# Side-chain swaps in a minibinder against toxin CcdB

The target was toxin CcdB from Xanthomonadales.

Target sequence: MVIRRFDVFRNESSHTARRFPFFLVVQSDLLSGLHTCVVVPLGKPSVVKNKLAQTLIPVLEVGAESYVMYTPELGAVPAAVLRKRETNIEAQRNTIVRAMDFLFEGI

Starting binder sequence: GKEEVAKAVKESLKIFKSVASSDKIKERIKKFEDAYEKNKDTDLDNIAVNLARLYHFVKIDLQLSGDDKKLTEEQRDKLIELRDELFFEDN

Co-folded model of the target and the binder:
Amino acid sequence: MVIRRFDVFRNESSHTARRFPFFLVVQSDLLSGLHTCVVVPLGKPSVVKNKLAQTLIPVLEVGAESYVMYTPELGAVPAAVLRKRETNIEAQRNTIVRAMDFLFEGI
Amino acid sequence: GKEEVAKAVKESLKIFKSVASSDKIKERIKKFEDAYEKNKDTDLDNIAVNLARLYHFVKIDLQLSGDDKKLTEEQRDKLIELRDELFFEDN
């Protein structure tokens, strides 16, 4: 298997890479091999104003740099576009899972 | 502040209503509006988070409903900008 949960891939789309330089894989490894992959974009670091926002859109460490997990942008991409793996951030899984749970609690 | 949240809510809802093609989207908007009116003086951070949740679900519902009603790139950028103003410090 080439793609694993919590892998961080470089966004190679020139159109969107400025805002979202990376994609974070959030789907289970059991779903490996599908044509699509569920990801959350990571964006430029910024200071998050409040604790509820810090839960929903947490700051994650990617190598030596910090990026914001844009949880409301969660979506599926073709697996074929995930080619340049930067790292895997499984060590931060609790923060990532909490953000996704917080998104899905609803209105 | 309160004025910033009110602006983001007003402008975001205008966009959401302009693309609300299904009863499901309309119901989500109504639930948000009811909660906003109840909480706008007491829980601005929760309103901002719920606006972000509404954005996500409207986006997904439109993707599932097909191509007849979509957020344009301009509308999506505006919604992201309004949301970011509520969540991030100025830089």

All structures and binding effects described here were computed and would need experiments to confirm them.

## 1. N46→S + F88→W

With N46→S + F88→W, the binder was predicted to underperform the parent sequence (the best design so far, here the starting one). Binder F88, in a loop, had nestled among target S46, V48, I57, V68 and Y70, while N46 in helix 3 had grazed target L52. The variant could not be placed reliably on the target. Tryptophan may have been too bulky for that pocket, but neither swap was tested alone, and both were dropped.

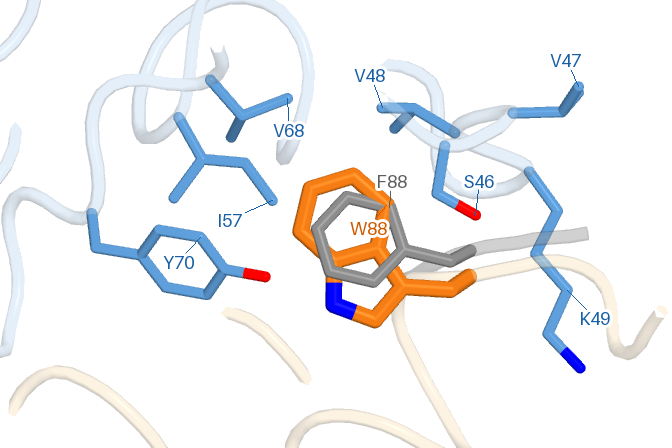
The F88→W swap, with the old side chain in gray, the new one in orange and target residues, including V48, I57 and Y70, in blue. The close-ups each come from a single predicted structure, whose polar contacts are dashed; the text goes by what most predictions agree on, which may be fewer bonds.

## 2. H56→L + L86→S

The H56→L + L86→S variant was expected to associate far less readily than the parent sequence. Binder H56, in helix 3, had hydrogen-bonded to the backbone of target P72 and rested against L74 and L103. Binder L86, in helix 4, had only skimmed target K49 and N50. No dependable complex emerged, and the pair was discarded. A leucine side chain cannot form hydrogen bonds, which may have contributed.

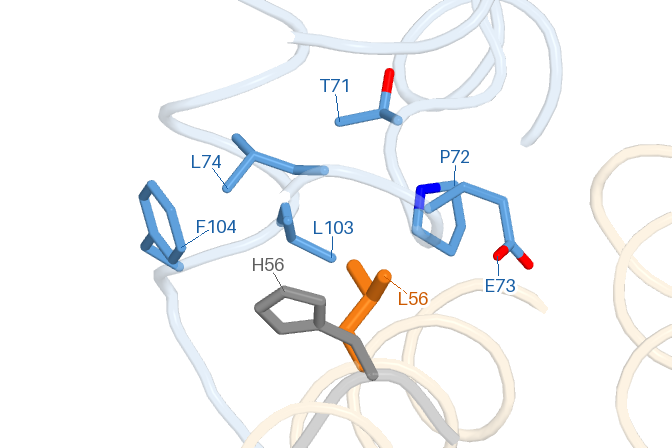
The H56→L swap, laid onto the parent's pose, near target P72, L74 and L103.

## 3. H56→W + E73→P

Swapped into the parent sequence, H56→W + E73→P severely impaired predicted binding and was not kept. The new contacts were uncertain, but a large indole could have crowded the site where histidine had reached the backbone of target P72. Binder E73 had made no lasting target contact, although proline there could have distorted helix 4. Either swap might have accounted for the loss.

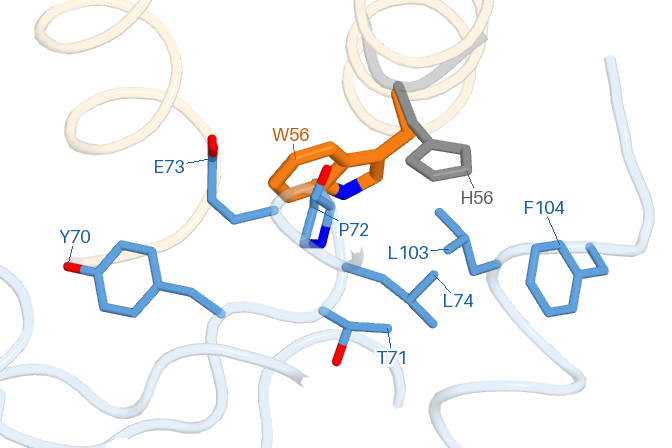
The H56→W swap, laid onto the parent's pose, near target P72, L74, L103 and F104.

## 4. V49→P

Introduced into this binder, V49→P was a large setback for predicted binding. From helix 3, the valine had made nonpolar contact with target L52 and F102. No trustworthy arrangement was found for the variant. Proline lacks the backbone NH that a helix uses for hydrogen bonding, so it probably disturbed both the helix and its fit. Valine stayed.

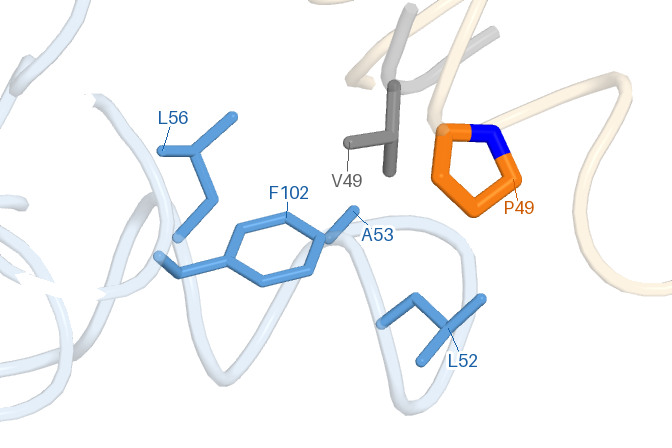
The V49→P swap beside target L52, A53, L56 and F102.

## 5. D45→T

The binder carrying D45→T was predicted to fall far short of the parent sequence. Binder D45, in helix 3, had lain against target N50 and hydrogen-bonded to it. The variant's position on the target was unresolved. Threonine, uncharged and branched near the backbone, may have suited the N50 amide or the helix less well, and aspartate was retained.

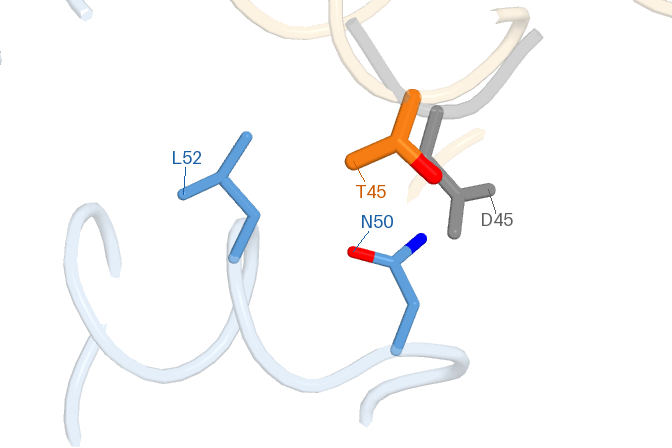
The D45→T swap beside target N50 and L52.

## 6. L54→I

In the models, the L54→I variant associated much less readily than the parent sequence and was set aside. Binder L54, in helix 3, had leaned on target I107, whereas the isoleucine's contacts could not be established. Moving the branch closer to the backbone changes shape and lowers helix preference, but the contacts alone did not explain so large a loss.

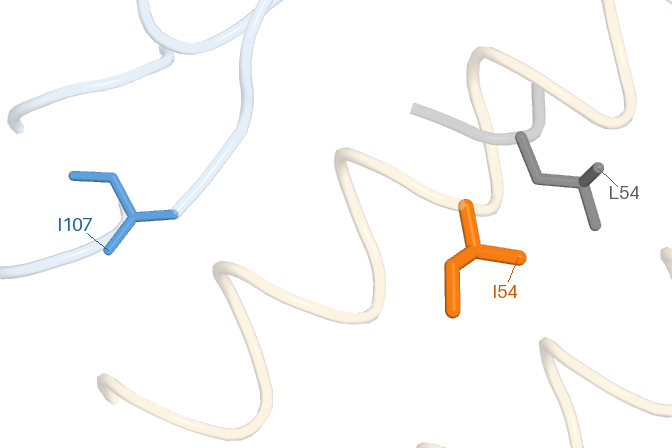
The L54→I swap beside target I107.

## 7. V49→L

Placed in the parent sequence, V49→L impaired computed binding, so valine again stayed. No reliable model showed whether leucine still met target L52 and F102. Since leucine is both nonpolar and comfortable in a helix, the loss suggested that this patch had limited room for a longer side chain.

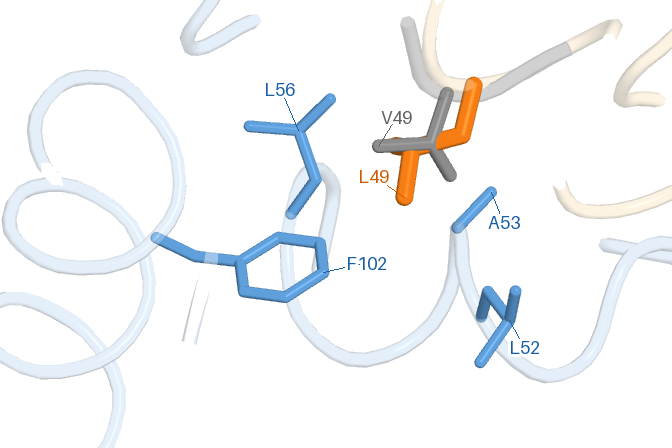
The V49→L swap beside target L52, A53, L56 and F102.

## 8. D45→Y + I60→V

Together, D45→Y + I60→V were a setback for predicted binding and were not carried forward. Both lay in helix 3, where D45 had hydrogen-bonded to target N50 and I60 had brushed target L74. The variant gave no convincing complex. A bulky ring may have fitted poorly beside N50, or the shorter valine may have withdrawn from L74.

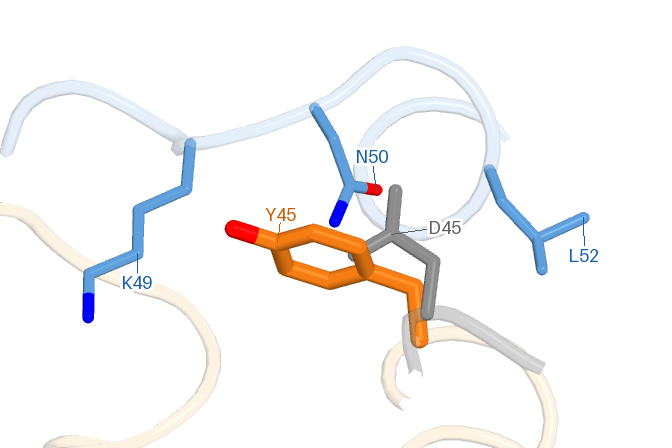
The D45→Y swap beside target K49, N50 and L52.

## 9. E85→A

With E85→A, the binder was predicted to perform far below the parent sequence, which remained unchanged. Binder E85, in helix 4, had hydrogen-bonded to target K49 through its backbone, and the variant's placement was uncertain. Alanine keeps the same backbone atoms, so that contact did not explain the result. Losing a negative charge near the lysine was one possible cause.

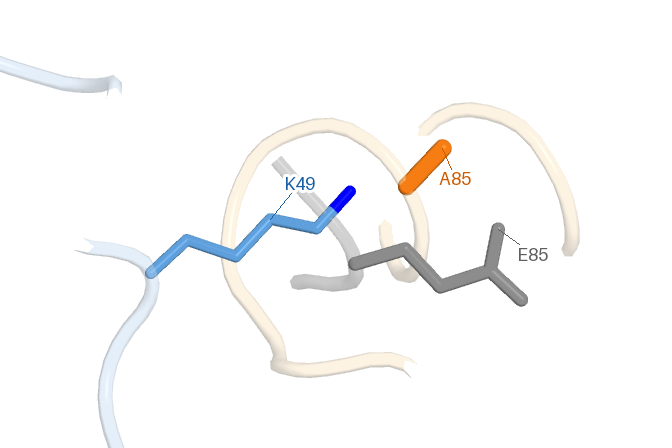
The E85→A swap beside target K49.

## 10. A35→F + R83→L

The A35→F + R83→L variant was expected to associate far more readily than the parent sequence, and it became the new parent. Binder position 35, in helix 2, had no persistent target contact before or after. In helix 4, R83 had pressed against target P72 and formed a salt bridge with target E73, whereas L83 merely grazed target Y70.

Elsewhere, binder N46 settled against target L52, binder I80 reached target F20, and binder D84 formed a salt bridge with target R19. The hydrogen bond from binder D45 to target N50 disappeared. Leucine may have let helix 4 seat better, or phenylalanine may have firmed up the binder's fold, but the gain could not be assigned to either alone.

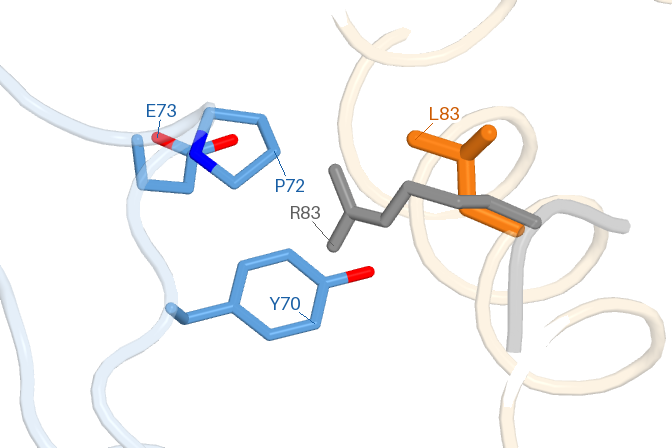
The R83→L swap beside target Y70, P72 and E73.

## 11. I80→T + F87→L

Swapped into the new parent sequence, I80→T + F87→L sharply weakened predicted binding and was rejected. In helix 4, I80 had fitted against target F20, Y70 and E73, but threonine only skimmed R19 and E73. Binder L87 preserved the backbone hydrogen bond to target K49 and the contact with I57, yet lost A53. Binder Y55 also let go of target P72 and E73. Both swaps removed nonpolar surface, which plausibly loosened the fit.

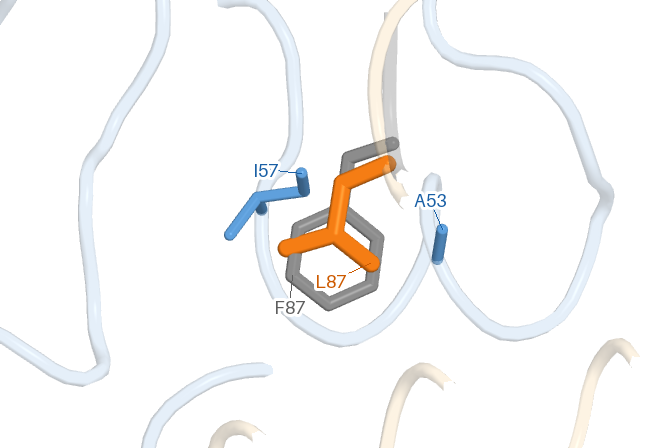
The F87→L swap beside target A53 and I57.

## 12. R76→M + N91→L

Introducing R76→M + N91→L was a major setback for modelled binding, and neither swap was kept. Binder R76, in helix 4, had formed a salt bridge with target E73, and N91, in the terminal loop, had hydrogen-bonded to target S46. Neither replacement held a lasting contact. The nonpolar side chains apparently gave up polar partners without finding anything to bury against.

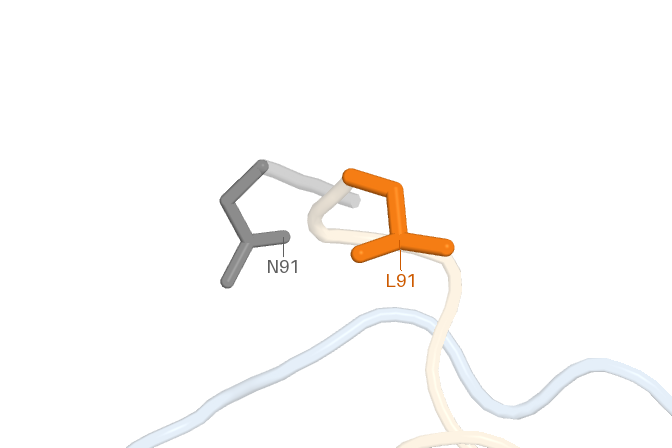
The N91→L swap, with the old binder laid onto the new pose and no target residue close enough to draw.

## 13. F57→L + F88→Y

The binder with F57→L + F88→Y was predicted to underperform the parent sequence by a wide margin and was dropped. In helix 3, leucine lost the contact that F57 had made with target F104. Binder Y88 still met target S46, V48 and I57, but no longer V68 or Y70. A new contact between binder F35 and target I107 did not compensate. As with tryptophan in step 1, a larger, more polar ring may have fitted poorly at 88, although a second swap clouded both comparisons.

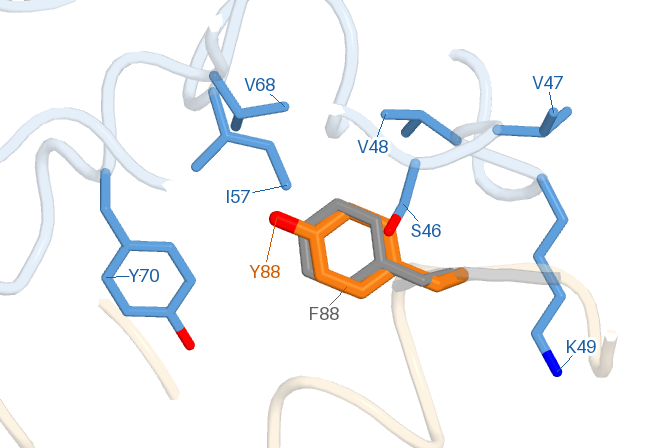
The F88→Y swap among target S46, V48, I57, V68 and Y70.

## 14. F57→L + L83→A

The F57→L + L83→A variant was computed to associate much less readily than the parent sequence, which was retained. Binder F57 had rested on target F104, and L83 had lightly touched target Y70. The variant's contacts could not be trusted. Its sharing F57→L with step 13 cast suspicion on that swap, but alanine at 83 might also have left a gap in the packing.

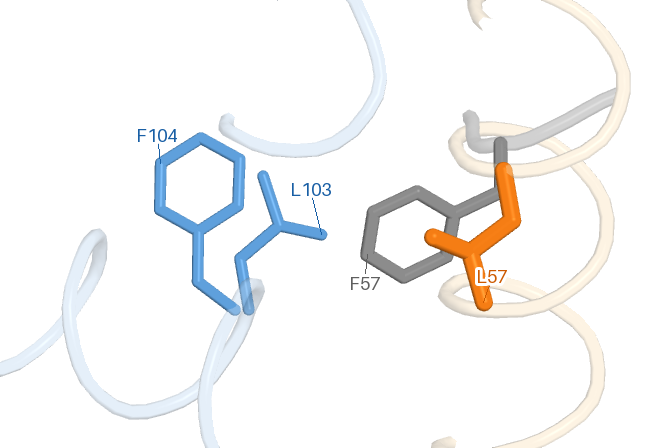
The F57→L swap beside target L103 and F104.

## 15. I80→S

On its own, I80→S greatly impaired predicted binding and was not adopted. Serine gave up the isoleucine's close fit with target F20, Y70 and E73, making only glancing contact with R19 and E73. Binder D45 gained a backbone hydrogen bond to target N50, but binder Y55 again lost target P72 and E73. The echo of step 11 suggested that nonpolar bulk at 80 also supported the neighboring contacts of helix 3.

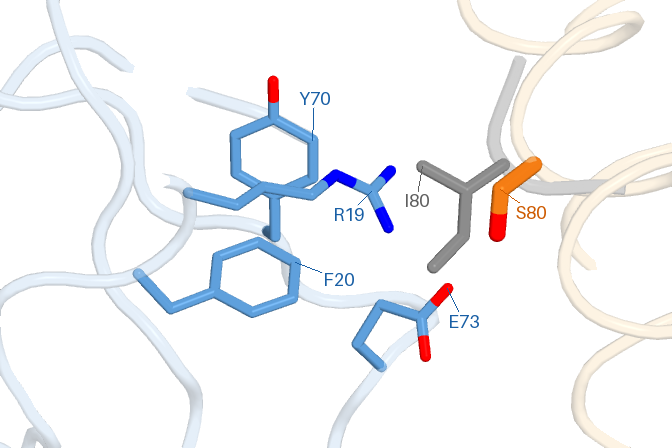
The I80→S swap beside target R19, F20, Y70 and E73.

## 16. H56→N

Introduced into this binder, H56→N was an improvement for predicted binding and was carried forward. Asparagine kept the hydrogen bond to the backbone of target P72 and still lay against P72 and L103. Where histidine had simply rested against target L74, it hydrogen-bonded to that residue's backbone. A compact amide, able to donate and accept hydrogen bonds, probably suited this exposed backbone in a way that leucine and tryptophan could not.

Binder F35 and N50 also gained contact with target I107, and binder D45 made a backbone hydrogen bond to target N50. Binder F57 left target F104, while binder R53 and K59 lost hydrogen bonds to the backbones of target L103 and P72, respectively.

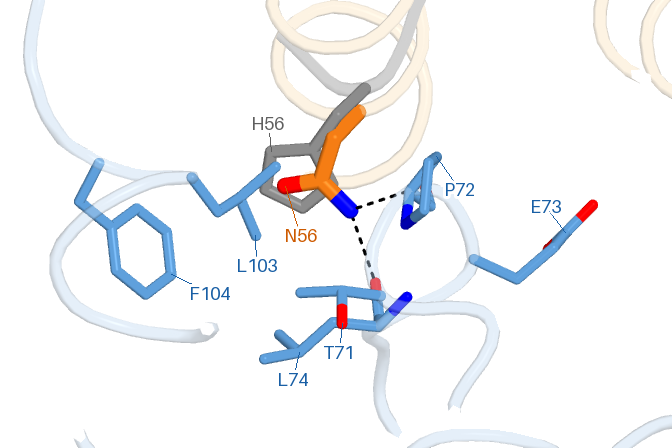
The H56→N swap beside target P72, L74 and L103.

## What the target favored

The best design overall carried A35→F + H56→N + R83→L and was predicted to bind far better than the starting binder, with a confidently modelled interface.

Final binder sequence: GKEEVAKAVKESLKIFKSVASSDKIKERIKKFEDFYEKNKDTDLDNIAVNLARLYNFVKIDLQLSGDDKKLTEEQRDKLIELLDELFFEDN

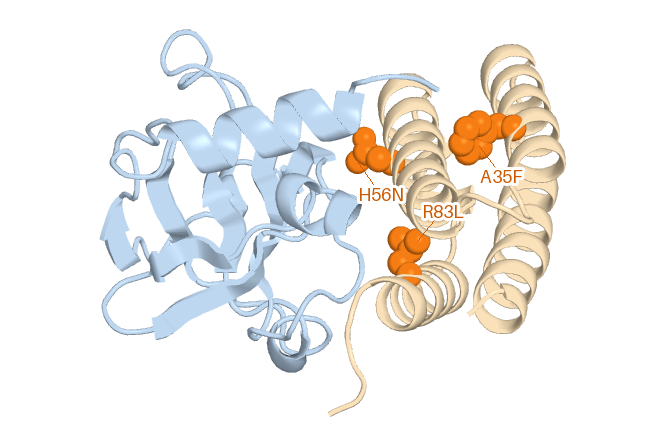
The whole final complex, with the target in pale blue, the binder in pale orange and the side chains that differ from the start as orange spheres.

The predictions favored an interface carried by binder helices 3 and 4 and the following loop. In helix 3, they preferred aspartate at 45 beside target N50, a compact valine at 49 against target L52 and F102, and a small amide at 56 facing the backbone of target P72 and L74. Binder Y55, K59 and R76 supplied polar and positive partners for target E73, while binder R53 and D84 paired with target E105 and R19, respectively.

Farther along, they favored nonpolar bulk at 80 against target F20 and Y70, and phenylalanines at 87 and 88 around target I57, with the adjoining binder backbone hydrogen-bonded to target V47 and K49. Binder F35 and L83 were favored as a pair, and the support for R76, F87 and F88 likewise came from paired swaps.

The predictions disfavored proline in the helices, small polar residues at 80, leucine or tryptophan at 56, and larger side chains at 49 or 88, though several of these were seen only in combination. They also favored leaving binder L54, F57 and E85 in place, for reasons the contacts did not fully reveal.